The target is Holliday junction resolvase.

Target sequence: MARQALVLTNRSKQKGTEFETRITNGLIEALGNEDIERRTLSGIHDRGDIAGVKLNGQRVVIECKNVATGKVLHLPQWVEEAQTEAKNDGALVGVVIHKRAGTTDPMKQWVSMTVADLVAILTGVPQ

Starting binder: MRIEDMSLDEAHHLVSDAIRAARPRGSAAPLRIAREFGALMRRVEEAGQESLDEEQREELLRILA

Modelled complex:
């Protein structure tokens, strides 16, 4: 009993992974694809925080950023990181999902990308 | 939030684990779980809740069964 309570407390310290879990569950529902899952591995060889998202067989790299309300967004850095990971992985595109205040709905969270990323999505061709 | 309430993050974690566990069975269960949980979470948000109460925890247990 006490050990299980301590395990639950330790899991709450992984707040970034909790946001990733919410997005993952939401994407599974929205895309009808149960193979989407949160990546739990660390290291530079892991591409994105969520695995299994594809467009016509091409991977979409997703980074998740859980920033508290009122904190500075580092969008240029985050988007460039996602794009670099996508290029290194041979993926179609890399995008950043980040927290929107006032809602817990994963489908209402923000996604940031550049216009080039949007073009990659619309054409199916990496930019 | 009361001690017996379940946080929304814990609920999401349990659902993520259940979907992963159900995936190898090649059934409709993973997508059913995702859809039913999504519907529960939308009701929770509409109510302005930050946790699941006891009745909603029981609903979650039924979703995960």
């Amino acid at each position: 009993m006490a050990r299980q309570a301590l395990v639950l407390t330790n899991r709450s310290k992984q707040k970034g992974t909790e946001f990733e879990t919410r997005i993952t569950n939401g994407l599974i529902e929205a895309l009808g694809n149960e193979d989407i899952e949160r990546r739990t591995l660390s290291g530079i060889h892991d591409r994105g925080d969520i695995a299994g998202v594809k467009l016509n067989g091409q991977r979409v790299v997703i980074e998740c950023k859980n920033v508290a309300t009122g904190k500075v967004l580092h969008l240029p850095q985050w988007v460039e990181e996602a794009q670099t990971e996508a290029k290194n992985d041979g993926a179609l595109v890399g995008v950043v999902i980040h927290k929107r205040a006032g809602t817990t709905d994963p489908m209402k969270q923000w996604v940031s990308m550049t216009v080039a990323d949007l073009v990659a999505i619309l054409t199916g061709v990496p930019q | 939030m009361r001690i017996e309430d379940m946080s929304l993050d814990e609920a999401h974690h349990l659902v993520s684990d259940a979907i992963r566990a159900a995936r190898p069975r090649g059934s409709a269960a993973p997508l059913r779980i995702a859809r039913e949980f999504g519907a529960l979470m939308r009701r929770v948000e509409e109510a302005g809740q930050e946790s699941l109460d006891e009745e909603q925890r029981e609903e979650l247990l039924r979703i995960l069964a």

All structures and binding outcomes here are computed predictions, and none has been measured in an experiment.

## Design 1: H13->Q + R23->K

How should H13->Q + R23->K compare with the starting binder? In helix 1, H13 grazes target E18 and T21. R23 lies against target E34 and D35, hydrogen-bonds to the backbone of E34 and I36, and forms a salt bridge with E37.

Predicted binding improves, and this design becomes the parent for further substitutions. Q13 grazes target T21, and K23 keeps only the contact with target E34. These sparser contacts do not explain the gain, and neither substitution can be credited alone.

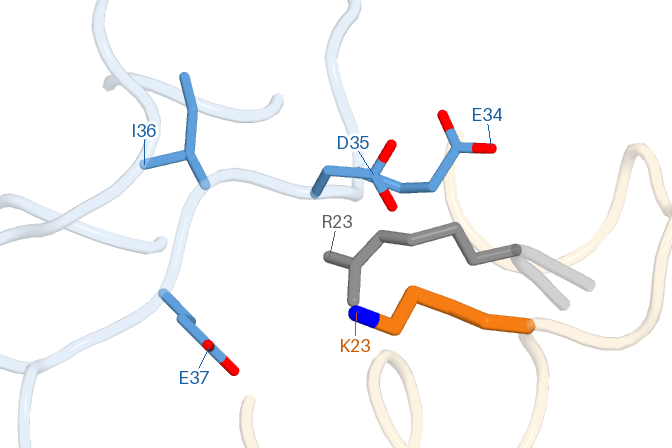
R23->K near target E34, D35, I36 and E37, with the old side chain gray, the new one orange and the target's residues blue. In every panel, a dashed line is a polar contact in that particular model; the text follows the consensus of the predictions, so the two can differ.

## Design 2: H12->Y

Can you make H12->Y without losing binding? H12 rests against target R22 and hydrogen-bonds to target N25 through both side chain and backbone.

No, predicted binding drops sharply, so the parent stays. Y12 touches both residues but keeps only the backbone bond. Its longer side chain probably cannot place a polar group where target N25 needs one.

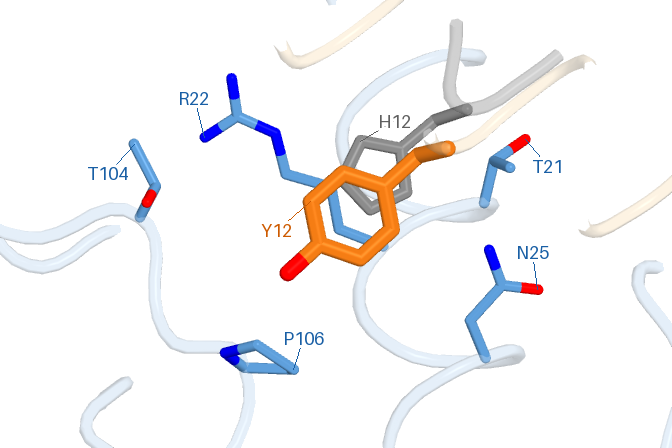
H12->Y beside target T21, R22 and N25.

## Design 3: L8->F + I19->P

Is L8->F + I19->P worse at binding than the parent? L8 brushes target R22 and T104, while I19 sits against target I28.

Yes, it is predicted to be far worse and is dropped. No reliable bound arrangement emerges. Proline may disrupt helix 1, although F8 could also contribute.

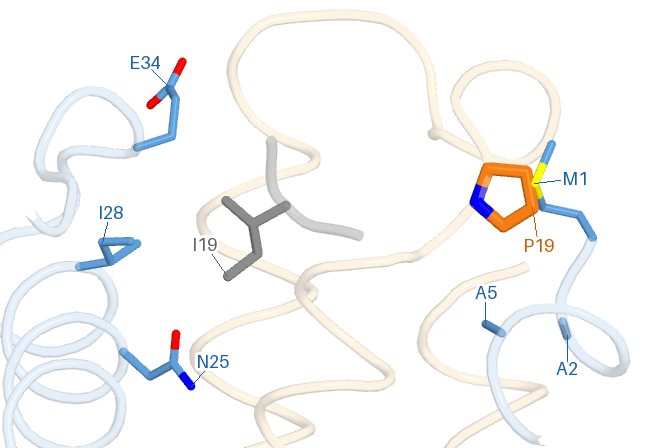
I19->P overlaid on the parent's pose, near target N25, I28 and E34.

## Design 4: L8->F + E45->Q

Would L8->F + E45->Q strengthen the binder's grip? L8 lightly touches target R22 and T104. In helix 2, E45 leans on target T103 and hydrogen-bonds to T103 and T104, including the latter's backbone.

No, the modelled grip weakens greatly, and the parent stands. The binder cannot be placed with confidence. Extra bulk at position 8 or lost charge at 45 could be responsible.

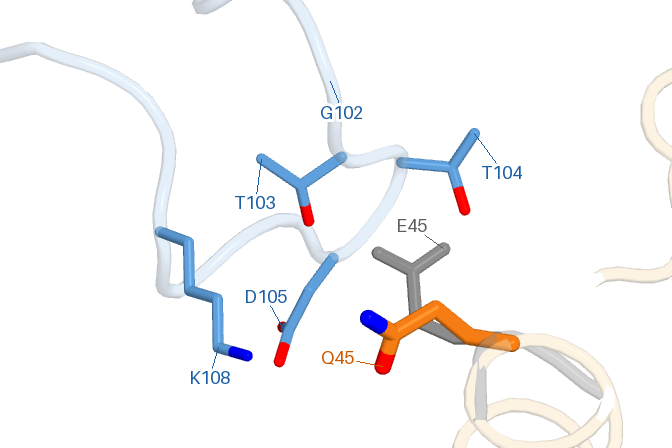
E45->Q overlaid on the parent's pose, near target T103, T104, D105 and K108.

## Design 5: S16->Y

Would S16->Y be a step backward? The small S16 in helix 1 only just reaches target T21 and N25.

No, it is a predicted step forward and gives the new parent. Y16 nestles against target T21, T24, E37 and R38 and hydrogen-bonds to the R38 backbone. Binder R20 gains a salt bridge with target E37, and binder E45 bonds to the backbone of target D105, though near its like charge. Tyrosine probably fills space that serine leaves empty.

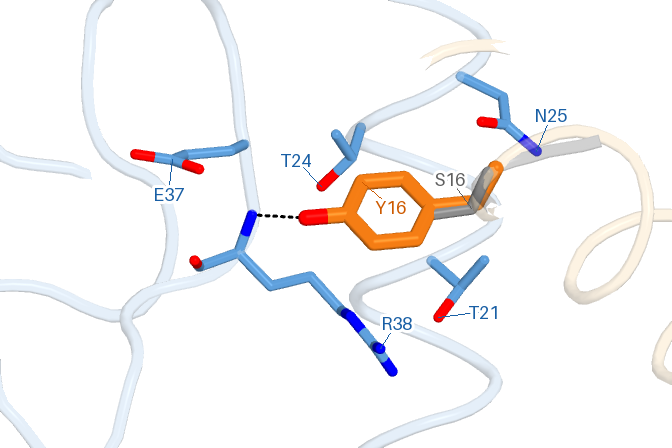
S16->Y among target T21, T24, N25, E37 and R38.

## Design 6: E46->D

What should E46->D do to binding? E46, in helix 2, has no lasting contact with the target.

Predicted binding is comparable, and the parent is retained. D46 makes no lasting contact either, which is probably why shortening it matters little.

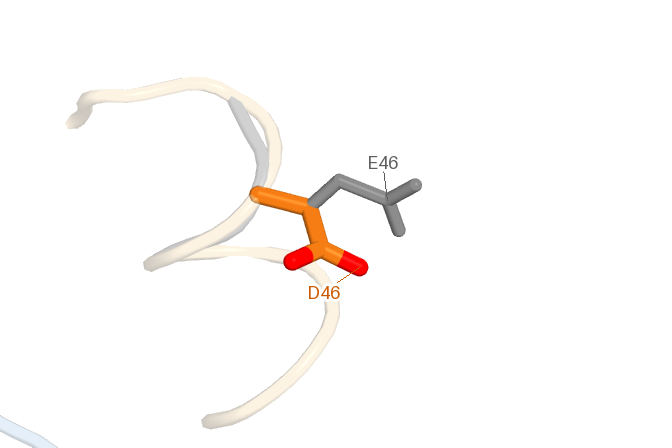
E46->D, with the parent overlaid on the new pose and no target residue close enough to draw.

## Design 7: D9->E

Can you use D9->E without sacrificing binding? D9 forms a salt bridge with target R22 while touching the similarly charged target E18.

No, binding is expected to drop, so D9 stays. E9 remains beside target E18 but loses the bridge. Binder H12 also loses its side-chain bond to target N25, and binder E45 its bridge to target K108. The longer acid seems to keep the repulsion without the compensating attraction.

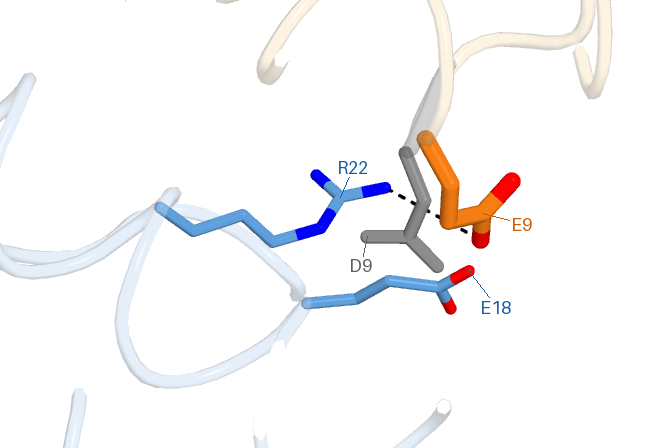
D9->E beside target E18 and R22.

## Design 8: P30->G + R42->K

Does P30->G + R42->K bind less well than the parent? In helix 2, P30 rests on target E34, and R42 forms a salt bridge with target E29.

Yes, computed binding is far worse, and the pair is discarded. Neither new residue holds a steady contact, and the binder shifts, taking its K23 off target E34. Glycine may loosen the helix and lysine may reach less well, but their effects are not separated.

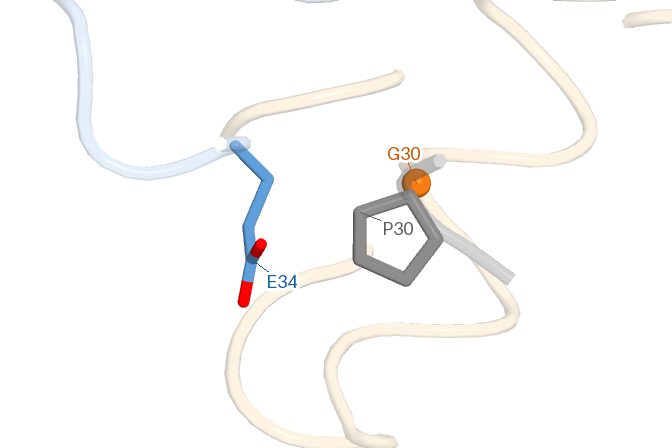
P30->G near target E34.

## Design 9: Q13->T + I19->V + R42->Y

Would Q13->T + I19->V + R42->Y tighten the grip? In this parent, Q13 hydrogen-bonds to target R38, I19 contacts target I28, and R42 pairs with target E29.

No, the predicted grip is much weaker, so the parent remains. The binder moves, with T13 skimming target T21, V19 skimming target I28 and E34, and Y42 finding no stable partner. Lost polar contacts and looser packing may both contribute.

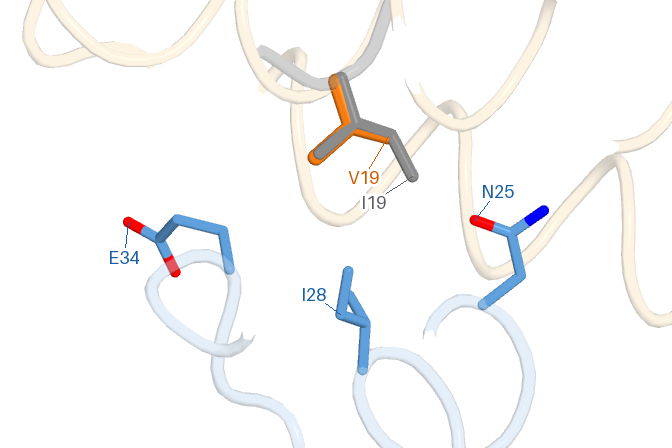
I19->V near target N25, I28 and E34.

## Design 10: L8->F + Y16->K + I19->D

Would L8->F + Y16->K + I19->D set the binder back? L8 grazes target R22 and T104, Y16 lies against target T21, T24, E37 and R38, and I19 meets target I28.

Yes, predicted binding worsens greatly, and none of these is kept. There is no dependable pose to inspect. Removing the aromatic ring and putting a charge beside hydrophobic target I28 are plausible costs. F8 is again present, but its own effect is unknown.

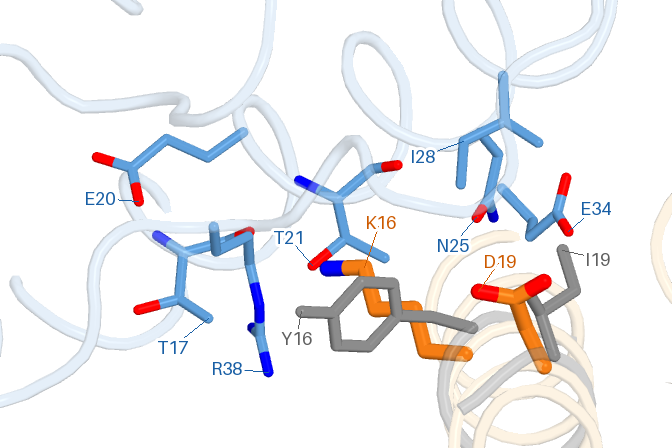
Y16->K + I19->D overlaid on the parent's pose, near target T21, N25, I28 and R38.

## Design 11: K23->R

How should K23->R, which restores the starting residue, compare with the parent? K23 now touches target E34 and D35, forming a salt bridge with D35.

Expected binding is about the same, and K23 stays. R23 makes the same contacts, suggesting that either long, positive side chain suits this acidic loop.

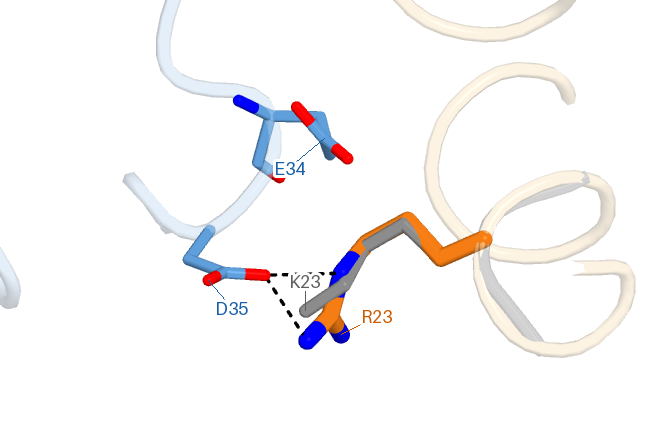
K23->R beside target E34 and D35, with the parent overlaid on the new pose.

## Design 12: G38->H

Can you introduce G38->H without losing binding? G38, in helix 2, has no side chain and scarcely reaches target E29.

No, predicted binding falls, and the parent is kept. H38 presses against target E29, but binder R42 loses its bridge to that residue, and binder E45 loses its bond to the target D105 backbone. Histidine apparently adds too little packing to repay those losses.

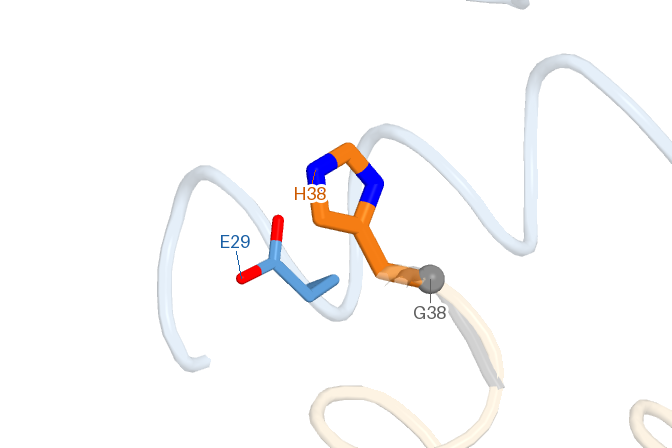
G38->H beside target E29, with the parent overlaid on the new pose.

## Design 13: D9->L + R35->D + E45->D

Is D9->L + R35->D + E45->D a poorer binder than the parent? D9 pairs with target R22, and R35 brushes target E29. E45 hydrogen-bonds along target T103, T104 and D105 and forms a salt bridge with K108.

Yes, it is predicted to be far poorer and is set aside. The binder is displaced: L9 meets target D89, D45 grazes target K54, and D35 has no steady partner. Losing the charge at 9 or placing an acid near target E29 could be the cause, but no substitution can be singled out.

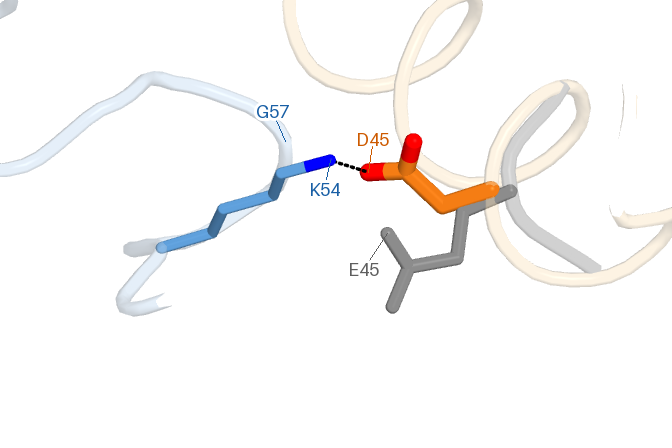
E45->D near target K54 and G57.

## Design 14: P30->A + G38->F + L61->Y

Would P30->A + G38->F + L61->Y strengthen the hold on the target? P30 contacts target E34, G38 grazes target E29, and L61 in helix 3 makes no consistent target contact.

Yes, modelled binding strengthens, making this the new parent. A30 still meets target E34, Y61 stays off the interface, and F38 spreads across target N25, G26, E29 and P106. Binder S27 gains a hydrogen bond to target E34, while binder L31, R42 and E45 lose their links to target N33, E29 and D105, respectively. Phenylalanine, covering more surface than histidine, may outweigh these losses, though its share is not isolated.

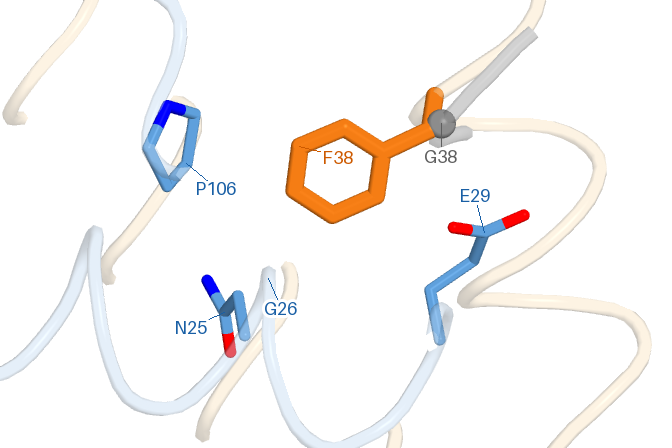
G38->F among target N25, G26, E29 and P106.

## Design 15: I3->M

Would I3->M be a step backward? I3 sits in a loop near the binder's N-terminus, without a steady target contact.

Yes, predicted binding worsens greatly, so I3 stays. No trustworthy bound pose emerges, and the contacts do not explain why. Isoleucine may support the binder's own fold.

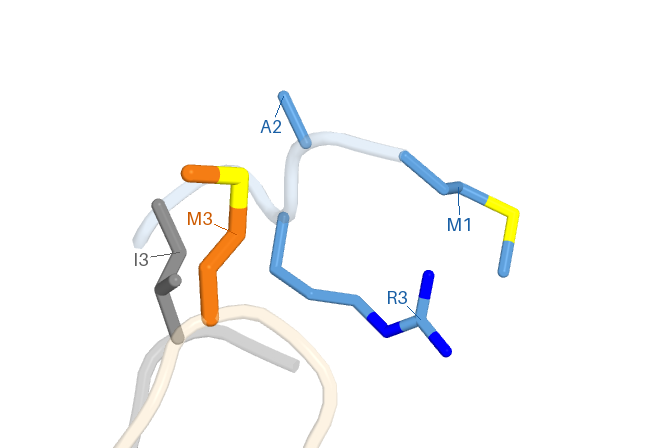
I3->M overlaid on the parent's pose, near target M1, A2 and R3.

## Design 16: E45->D

What should E45->D do on its own? E45 rests on target T103 and hydrogen-bonds to T103 and T104, including the T104 backbone.

Predicted binding is comparable, and the parent keeps E45. D45 preserves these contacts and adds a salt bridge with target K108, but approaches the negative target D105. The attraction and repulsion may roughly cancel.

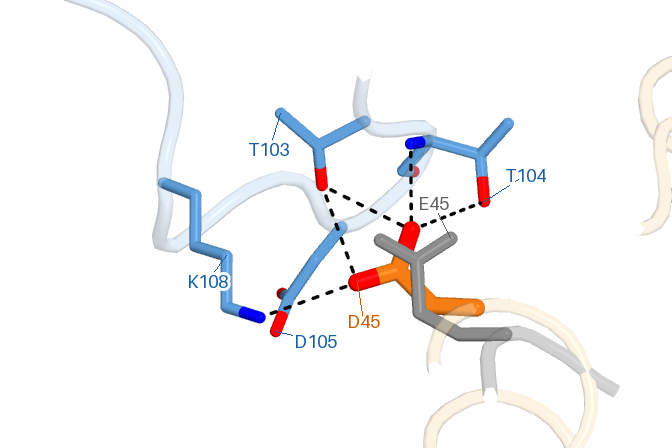
E45->D beside target T103, T104, D105 and K108.

## What the target wants

Design 14 is the best overall and is predicted to bind far better than the start, with a confidently modelled interface. It carries H13->Q + S16->Y + R23->K + P30->A + G38->F + L61->Y.

Final binder: MRIEDMSLDEAHQLVYDAIRAAKPRGSAAALRIAREFFALMRRVEEAGQESLDEEQREELYRILA

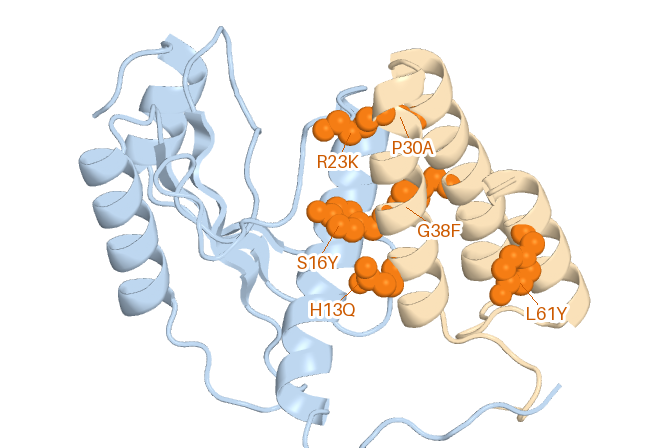
The whole final complex, with the target pale blue, the binder pale orange and side chains that differ from the start as orange spheres.

On binder helix 1, the predictions favor a short acid at 9 for target R22, histidine at 12 for target N25, and tyrosine at 16 to fill the space by target T21, T24, E37 and R38. Hydrophobic I19 meets target I28, and R20 pairs with target E37. Either lysine or arginine at 23 suits target E34 and D35.

On helix 2, they favor an acid of either length at 45, facing target T103 and T104. Phenylalanine at 38 covers the patch around target G26 and P106, although its support comes from a combined design. Binder S27, A30 and L31 engage the loop around target E34.

The predictions argue against glutamate at binder position 9, tyrosine at 12, histidine at 38 and methionine at 3, even though that last position lies outside the interface. Designs that replace binder I19 or R42, or introduce F8, also fare much worse, but always alongside other substitutions, so those warnings are less certain.